# Designing a minibinder against a stress responsive A/B barrel domain

The target is a Stress responsive A/B Barrel Domain from Actinomycetes, and the binder is an 88-residue minibinder.

Target sequence: MPVAHVVTFTFVPGTPPETIAALSDGLRAVSAACTGIESYHHGGDLGLRPGTADYAIAAVFSDRDALARYLTHPEHLRVNADFGPIIAAKSSAQFAAGHQEQKVGRP

Starting binder sequence: GRIVEVDGNFVRIQFDDIREAFEIFRLARRYAEEYGYDYRVEMRKIEEDENGEELMALVITLRDRETGEEYTIELVGFSPAEMEYWQF

Backbone model:
Amino acid sequence: MPVAHVVTFTFVPGTPPETIAALSDGLRAVSAACTGIESYHHGGDLGLRPGTADYAIAAVFSDRDALARYLTHPEHLRVNADFGPIIAAKSSAQFAAGHQEQKVGRP
Amino acid sequence: GRIVEVDGNFVRIQFDDIREAFEIFRLARRYAEEYGYDYRVEMRKIEEDENGEELMALVITLRDRETGEEYTIELVGFSPAEMEYWQF
């Protein structure tokens, strides 16, 4: 059963843009090192609506074991250690991603 | 944190706050880069409390590139919930 993993973050005020870029590089490295990732999207909020977080991860793992390997992967632990201090707030959810809404005219 | 065991190339350190354990991991990586060590890290279950709750460790191993000798730092005292809070 595929598992969706969605996380949003708010950064500590004054966090430098280069530090956020380094976080993105770290997450890219984690996603490249892990098996069982069907999709992995992450990035800074686009500012399209008020009251949004600063950054998000939206990923789909092939199963719960793939998510567990990601969360405990040495590269992920490195990201936790290096970037945990810049996170002021976090929210997350994991849900079943095996059900897809049927779409007509998909690109 | 406080040292709770030393045995040769092994040290176990008790922490109240996982942020301190992450600081040690950052320091260990800087040390390894500066002095020619390889490192590895893993999260490991080390025991359960009387209620069956897992107790976790962050285990850092430094390997001397020249001699192959290994040094282990085991950072203990936190729960899966603490780890989950810091996970991306």
């Amino acid at each position: 059963m595929p598992v969706a993993h969605v996380v949003t973050f708010t950064f500590v005020p004054g966090t430098p843009p280069e530090t956020i870029a380094a976080l993105s590089d770290g997450l890219r490295a984690v996603s490249a090192a892990c098996t069982g990732i069907e999709s992995y999207h992450h990035g800074g909020d686009l500012g399209l609506r008020p009251g949004t977080a600063d950054y998000a991860i939206a990923a789909v793992f092939s199963d719960r074991d793939a998510l567990a390997r990601y969360l405990t992967h040495p590269e992920h632990l490195r990201v936790n250690a290096d970037f945990g201090p810049i996170i002021a707030a976090k929210s997350s959810a994991q849900f079943a991603a095996g059900h897809q809404e049927q779409k007509v005219g998909r690109p | 944190g406080r040292i709770v065991e030393v045995d040769g190339n092994f040290v176990r350190i008790q922490f109240d706050d996982i942020r301190e354990a992450f600081e040690i991991f950052r320091l260990a990586r800087r040390y390894a880069e500066e002095y020619g060590y390889d490192y590895r890290v893993e999260m490991r279950k080390i025991e359960e409390d009387e209620n069956g709750e897992e107790l976790m460790a962050l285990v850092i191993t430094l390997r001397d590139r020249e001699t192959g000798e290994e040094y282990t730092i085991e950072l203990v005292g936190f729960s899966p919930a603490e780890m989950e809070y810091w996970q991306f």

Every structure, contact and ranking described here was computed; none of it was measured in an assay.

## 1. E84K/Y85K/Q87K/F88L

The first design made four replacements at the binder's C-terminal end, E84K/Y85K/Q87K/F88L, and it ranked far worse than the starting design, which stayed the template. In the template, E84 and Y85 in the second helix and Q87 in the loop after it all made backbone hydrogen bonds to the target's K90. Q87 also packed on the target's L71 and H76. F88, the last binder residue, filled a largely hydrophobic pocket lined by target residues that include F9, L23, L27, I57, V79 and I87. The model no longer placed the changed residues with confidence, so no new contacts can be read. Three added lysines close to the target's own lysine would be expected to repel it, but the smaller, non-aromatic F88L came along with them, and the design cannot separate the two effects.

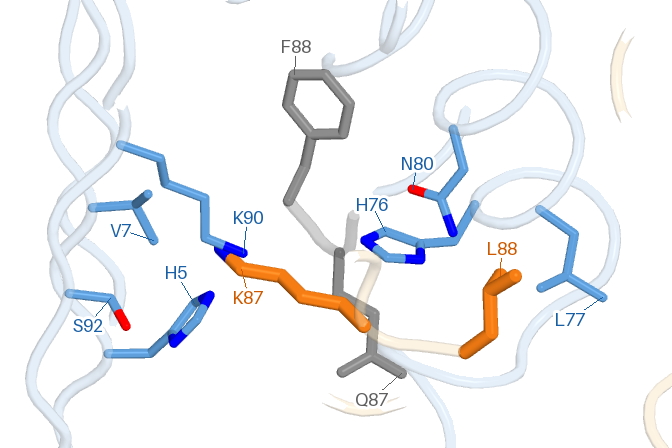
Close-up of Q87K and F88L, laid onto the earlier design's pose, with target residues including H76, L77, N80 and K90 (old side chains gray, new ones orange, target residues blue). Dashes in these pictures mark polar contacts in a single prediction; a bond that most other predictions lack is treated as absent in the text.

## 2. R29E

The next design carried a single replacement in the first helix, R29E, and its predicted affinity fell sharply; the template was unchanged. R29 packed on the target's R78 and formed a salt bridge with the target's D82. Glutamate reverses the charge, so the salt bridge is impossible and two acidic groups would face each other. That repulsion is a likely reason for the fall, although the variant had no reliable pose in which to check it.

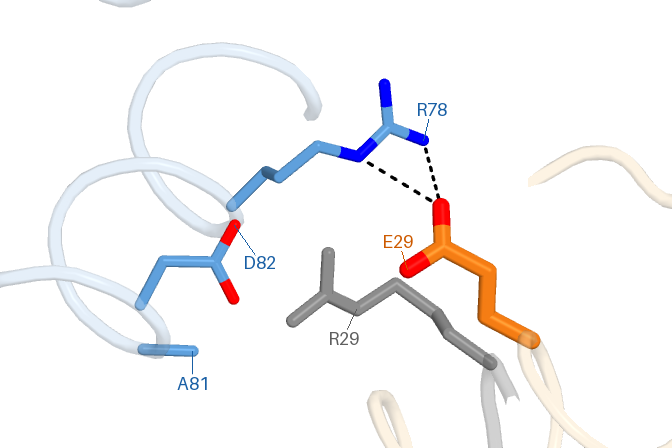
Close-up of R29E with target residues R78, A81 and D82.

## 3. F22Y/L58K/Y85F/F88I

This design combined F22Y in the first helix, L58K in the fourth strand, Y85F in the second helix and F88I at the C-terminus. It ranked far worse, and the template stayed as it was. F22 had packed on the target's N80 and A81, while L58 made only marginal contact with the target's L77. Y85 had offered its backbone to K90, and F88 had filled the hydrophobic pocket. None of the four new residues was placed confidently. Isoleucine is hydrophobic but lacks the flat aromatic ring of phenylalanine, which may matter in that pocket. Lysine at 58 also put a charge beside a leucine, so the blame cannot be assigned to one replacement.

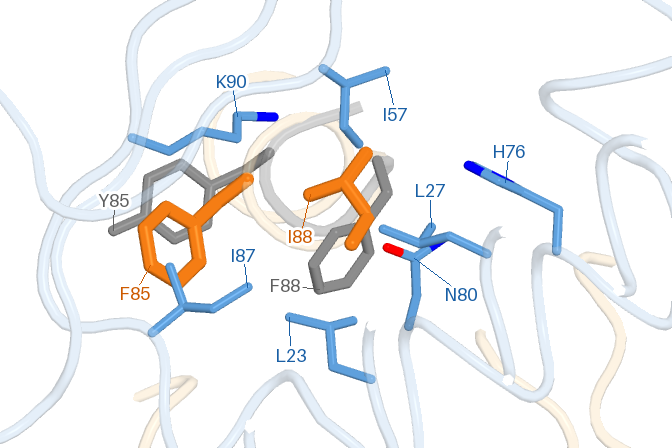
Close-up of Y85F and F88I with target residues including L23, L27, I57, H76, I87 and K90.

## 4. Q87F

Here the only replacement was Q87F, in the C-terminal loop. The design ranked worse, and the template was kept. F87 still made its backbone hydrogen bond to the target's K90 and still packed on H76. It gave up L71 and gained L77 and N80. The losses were among its neighbors: the binder's F25 no longer packed on L77, R26 lost its side-chain hydrogen bond to the backbone of A81, and W86 came away from G84. The bulky ring probably gained its own contacts at the expense of those around it.

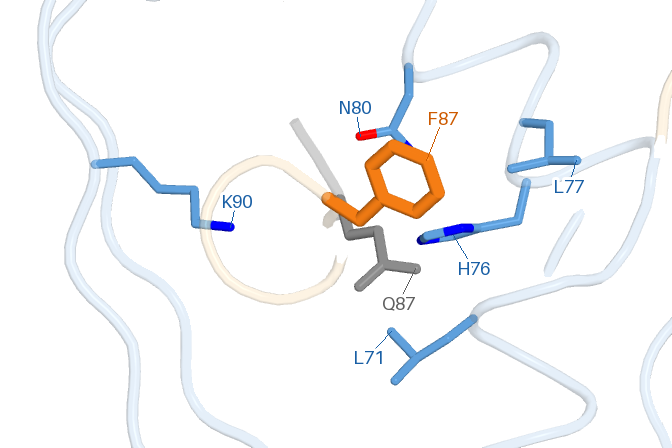
Close-up of Q87F with target residues L71, H76, L77, N80 and K90.

## 5. I3V/G36D/M83I/Y85E

Four replacements were made together: I3V in the first strand, G36D in a loop, and M83I and Y85E in the second helix. The predicted affinity was about the same, and the design was not carried forward. Positions 3 and 36 had no steady contact with the target before or after. M83 had only brushed the target's L77, and I83 lost even that. E85 kept the backbone hydrogen bond to K90, as expected of a bond that does not use the side chain, while F88 lost one of its backbone hydrogen bonds, to H76. With four changes and no net movement, small gains and losses could be hiding one another.

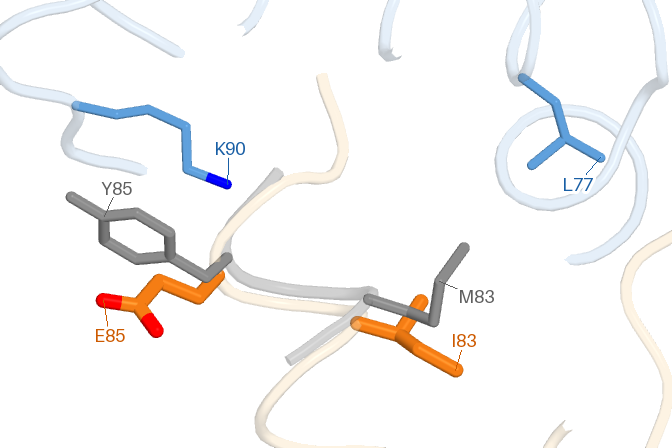
Close-up of M83I and Y85E with target residues L77 and K90.

## 6. F25W

One residue in the first helix was exchanged, F25W, and the design ranked far worse, leaving the template in place. F25 packed on the target's L77, R78 and A81, in the middle of the helix's contact surface. Tryptophan is also aromatic but considerably larger, and the model could not settle on a pose for it. The simplest inference is that the space here suits phenylalanine and not a bigger ring.

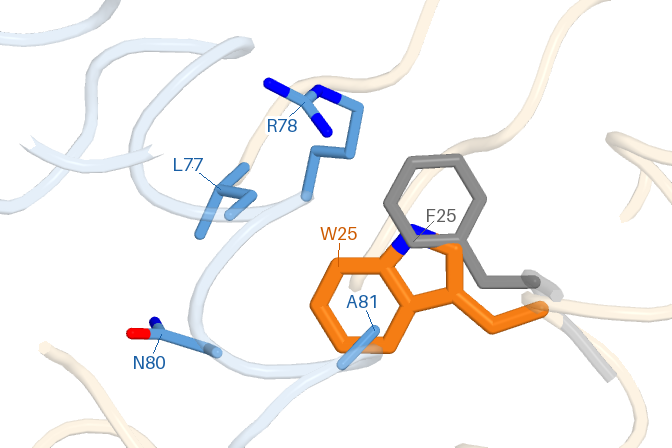
Close-up of F25W, laid onto the earlier design's pose, with target residues L77, R78, N80 and A81.

## 7. Q87R

Position 87 was tried again, this time as Q87R. The modelled interaction became weaker, and the template did not change. The contacts themselves do not explain this: R87 packed on the target's L71 and H76 and kept the backbone hydrogen bond to K90, just as Q87 had. What did change was the charge, and a positive side chain near the target's K90 is a plausible, unproven cause.

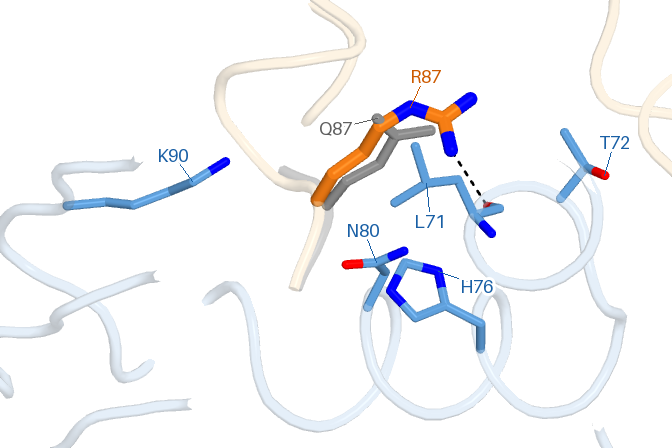
Close-up of Q87R with target residues L71, T72, H76, N80 and K90.

## 8. V41W

The replacement was V41W, in the third strand, and the design ranked worse than the template, which was retained. V41 packed on the target's P74 and L77. W41 kept both, added R78, and made a side-chain hydrogen bond to the backbone of P74. Against those gains, the binder's F25 lost its packing on L77. As with Q87F, a large aromatic side chain collected contacts of its own while a neighbor lost one, and its size is the likely problem.

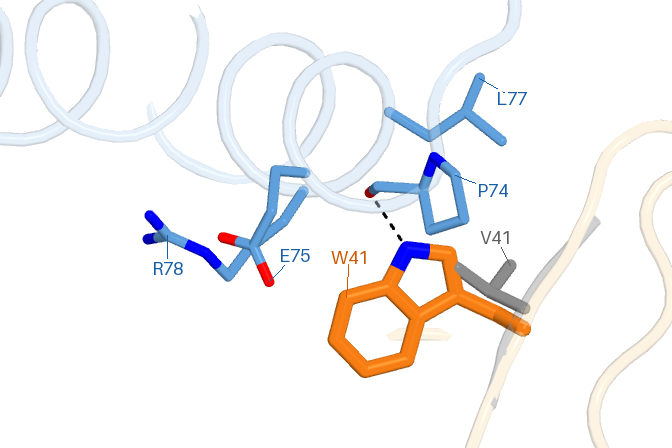
Close-up of V41W with target residues P74, E75, L77 and R78.

## 9. R26N

In the first helix, R26N was the single replacement, and predicted affinity dropped a long way; the template stood. The side chain of R26 had hydrogen-bonded to the backbone of the target's A81 and packed on the same residue. Asparagine is polar too, but it is much shorter and uncharged, so it probably could not replace what arginine did. The variant gave no dependable pose to confirm this.

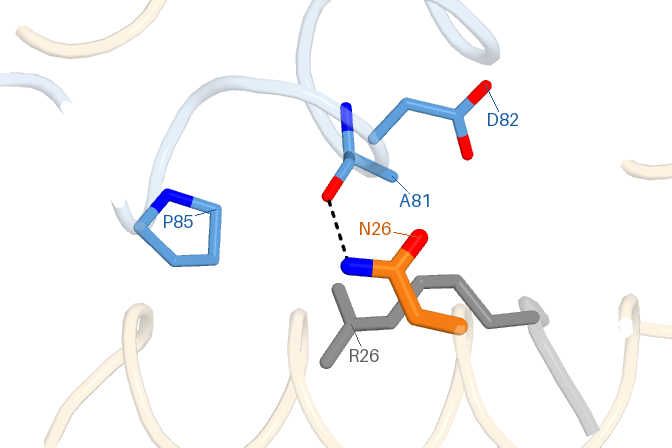
Close-up of R26N with target residues A81, D82 and P85.

## 10. M43I

M43I, in the third strand, left the ranking about the same, and the template was not replaced. M43 packed on the target's L77, and so did I43. Both side chains are hydrophobic and of similar size, which fits the lack of any real change.

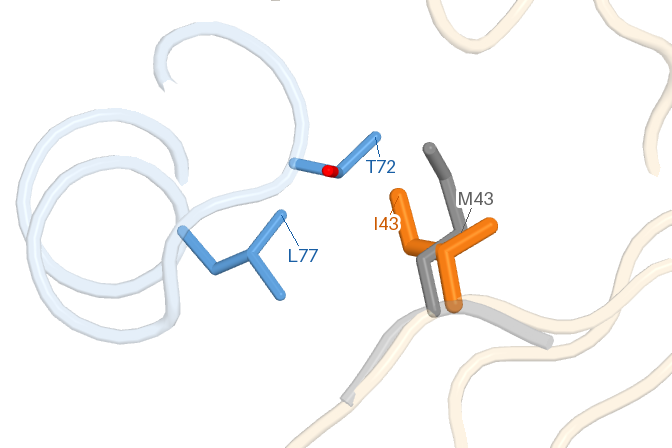
Close-up of M43I with target residues T72 and L77.

## 11. R26N/Y85E/Q87H/F88Y

This design joined R26N in the first helix to Y85E, Q87H and F88Y at the C-terminal end. It ranked far worse, and the template held. R26N had already ranked far worse alone, so it could account for the result without help. F88Y would also bring a polar hydroxyl into a mostly hydrophobic pocket, a probable further cost. None of the replaced residues was confidently placed, so the separate effects of Y85E, Q87H and F88Y remain unknown.

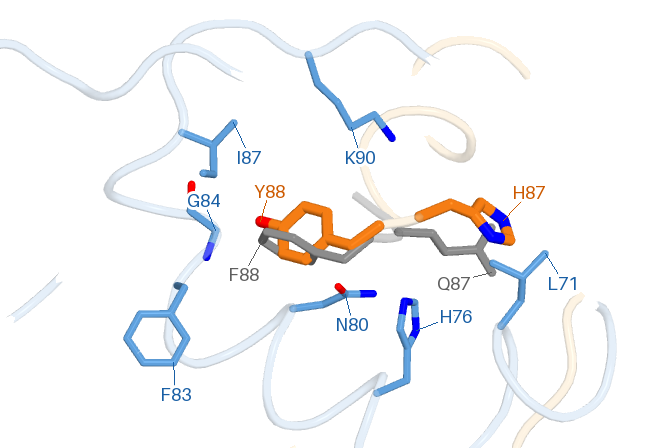
Close-up of Q87H and F88Y with target residues including L71, H76, N80, F83, I87 and K90.

## 12. Y85D

A lone replacement in the second helix, Y85D, ranked better than the template and became the new one. The backbone hydrogen bond from position 85 to the target's K90 was the same before and after. The new feature is an acidic side chain near a lysine, and favorable charge attraction is a reasonable inference. The binder's L58 also now packed on the target's L77. Every later design was built with D85 in place.

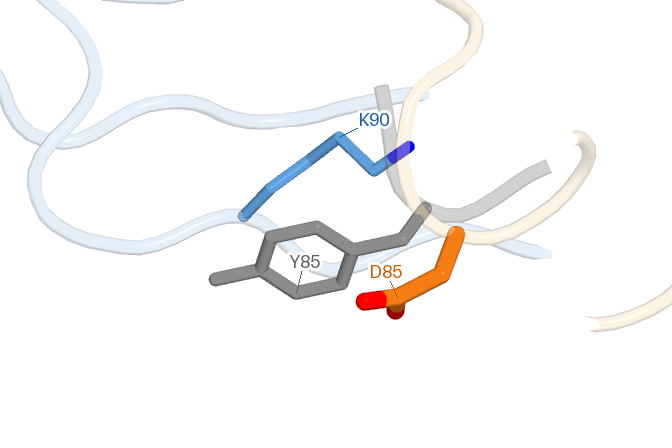
Close-up of Y85D with target residue K90.

## 13. R29H/Y39M/E42L/L58V

Starting from the D85 template, this design made R29H in the first helix, Y39M and E42L in the third strand, and L58V in the fourth. It ranked far worse, so the template remained. R29 held the salt bridge to the target's D82, Y39 made a side-chain hydrogen bond to R78, and L58 packed on L77. E42 hardly met the target at all. No replaced residue had a trustworthy position afterward. Histidine is a weaker stand-in for arginine's full positive charge, and methionine cannot make tyrosine's hydrogen bond, but the design does not say which loss counted most.

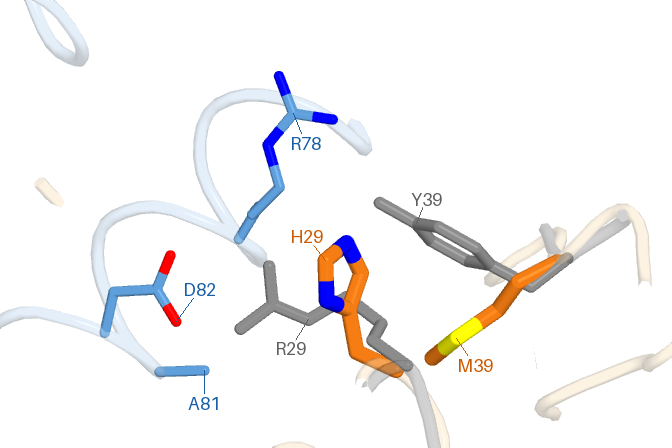
Close-up of R29H and Y39M, laid onto the earlier design's pose, with target residues R78, A81 and D82.

## 14. I3V/F78Y/M83I/E84L

The replacements were I3V in the first strand, F78Y in a loop, and M83I and E84L in the second helix. Predicted affinity decreased, and the template was kept. Positions 3, 78 and 83 had no steady target contact in either version. L84 kept the backbone hydrogen bond to K90 and added packing on the target's L71, and Q87 gained N80. The contacts therefore improved while the ranking fell. Losing glutamate's negative charge near K90 may be the reason, though the other three changes cannot be excluded.

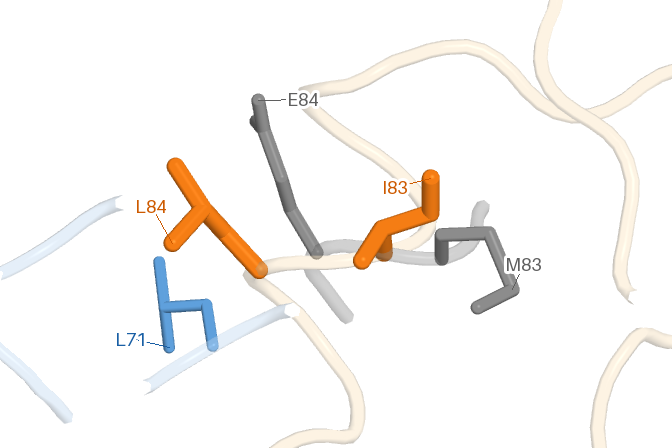
Close-up of M83I and E84L with target residue L71.

## 15. R29K

R29K replaced one positively charged residue with another in the first helix, yet the design ranked far worse, and the template was unchanged. Lysine keeps the charge that could pair with the target's D82, so charge alone does not satisfy this position. Arginine's larger, flatter end group also packed on the target's R78, and lysine may not reproduce that. No confident pose was available to test the idea.

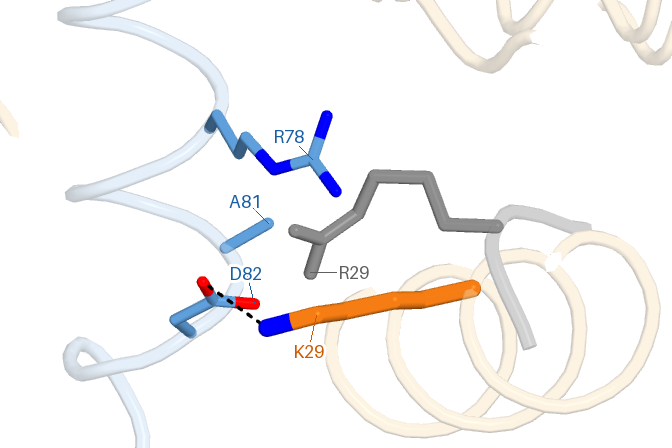
Close-up of R29K with target residues R78, A81 and D82.

## 16. E53N/P80K/W86F/Q87M

Four replacements came together: E53N in the fourth strand, P80K and W86F in the second helix, and Q87M in the C-terminal loop. The design ranked far better and became the template. N53 and K80, like the residues they replaced, had no steady target contact. W86 had packed on the target's N80 and G84; F86 gave that up and made a backbone hydrogen bond to K90. Q87 lost a side-chain hydrogen bond to the backbone of L71, but M87 packed on L71, H76, L77 and N80 and kept its backbone bond to K90. M83 now packed on T72. There were losses too, including E84's backbone bond to K90 and some of F88's packing. Methionine is hydrophobic and flexible, which suits the broader packing at 87, but no variant isolated any of the four.

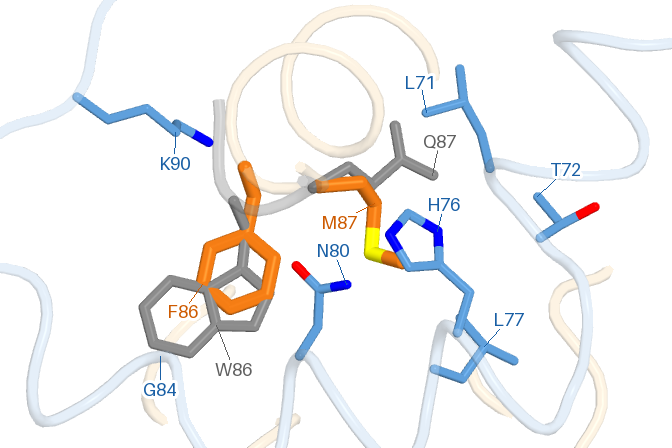
Close-up of W86F and Q87M with target residues including L71, H76, L77, N80, G84 and K90.

## 17. R26T/V41W/M83T/F86N

On the new template, R26T in the first helix, V41W in the third strand, and M83T and F86N in the second helix were made together. The design ranked far worse and was not adopted. The whole binder shifted on the target. T26 packed on E75, W41 exchanged L77 for H73, T83 moved from T72 to L77, and N86 kept its backbone bond to K90 while packing on H76. R19 picked up A81, but F22 lost N80 and A81, and F25 lost L77. V41W had ranked worse alone, so it probably contributed here; the shares of the others are unknown.

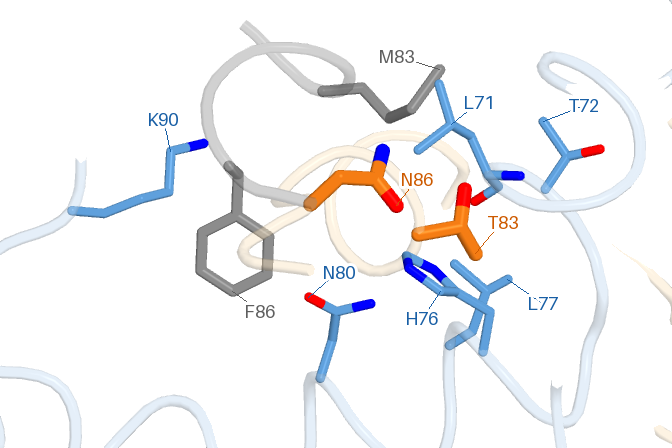
Close-up of M83T and F86N with target residues including L71, T72, H76, L77, N80 and K90.

## The best design

The best design was the one that joined E53N/P80K/W86F/Q87M to the earlier Y85D. It ranked far better than the starting design, and its interface was modelled with confidence.

Final binder sequence: GRIVEVDGNFVRIQFDDIREAFEIFRLARRYAEEYGYDYRVEMRKIEEDENGNELMALVITLRDRETGEEYTIELVGFSKAEMEDFMF

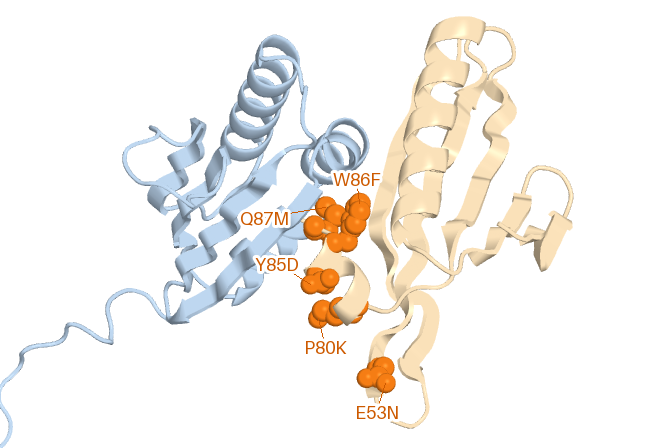
The whole final complex, target in pale blue and binder in pale orange, with the side chains that differ from the start shown as orange spheres.

## What this target wants from a binder

The predictions favor a first helix that presents F25 to the target's L77, R78 and A81, and R29 to R78 and D82. Tryptophan at 25 ranked far worse. At 29, glutamate and lysine each did so alone, and histidine did in a group, so arginine itself appears to be wanted, not merely a positive charge. R26 is also best left alone: asparagine ranked far worse there by itself, even though arginine's contacts were slight in the later template.

Around the target's L77, the third strand favors modest hydrophobic side chains. Valine at 41 did better than tryptophan, while methionine and isoleucine at 43 were about equal.

At the C-terminal end, F88 fills a mostly hydrophobic pocket. Leucine, isoleucine and tyrosine all appeared there in designs that ranked far worse, but always with other changes, so keeping phenylalanine is the cautious choice. Near the target's K90, an acidic residue at 85 is favored, with aspartate the one tested alone. Added positive charge is best avoided: arginine at 87 ranked worse by itself, and the group of lysines ranked far worse. Methionine at 87 and phenylalanine at 86 belong to the best design, though their individual worth was not isolated.

A broader lesson is that more contacts at one residue did not guarantee a better ranking. Large aromatic replacements at 41 and 87 gained contacts while their neighbors lost them, and the predictions favored side chains that let the whole interface stay together.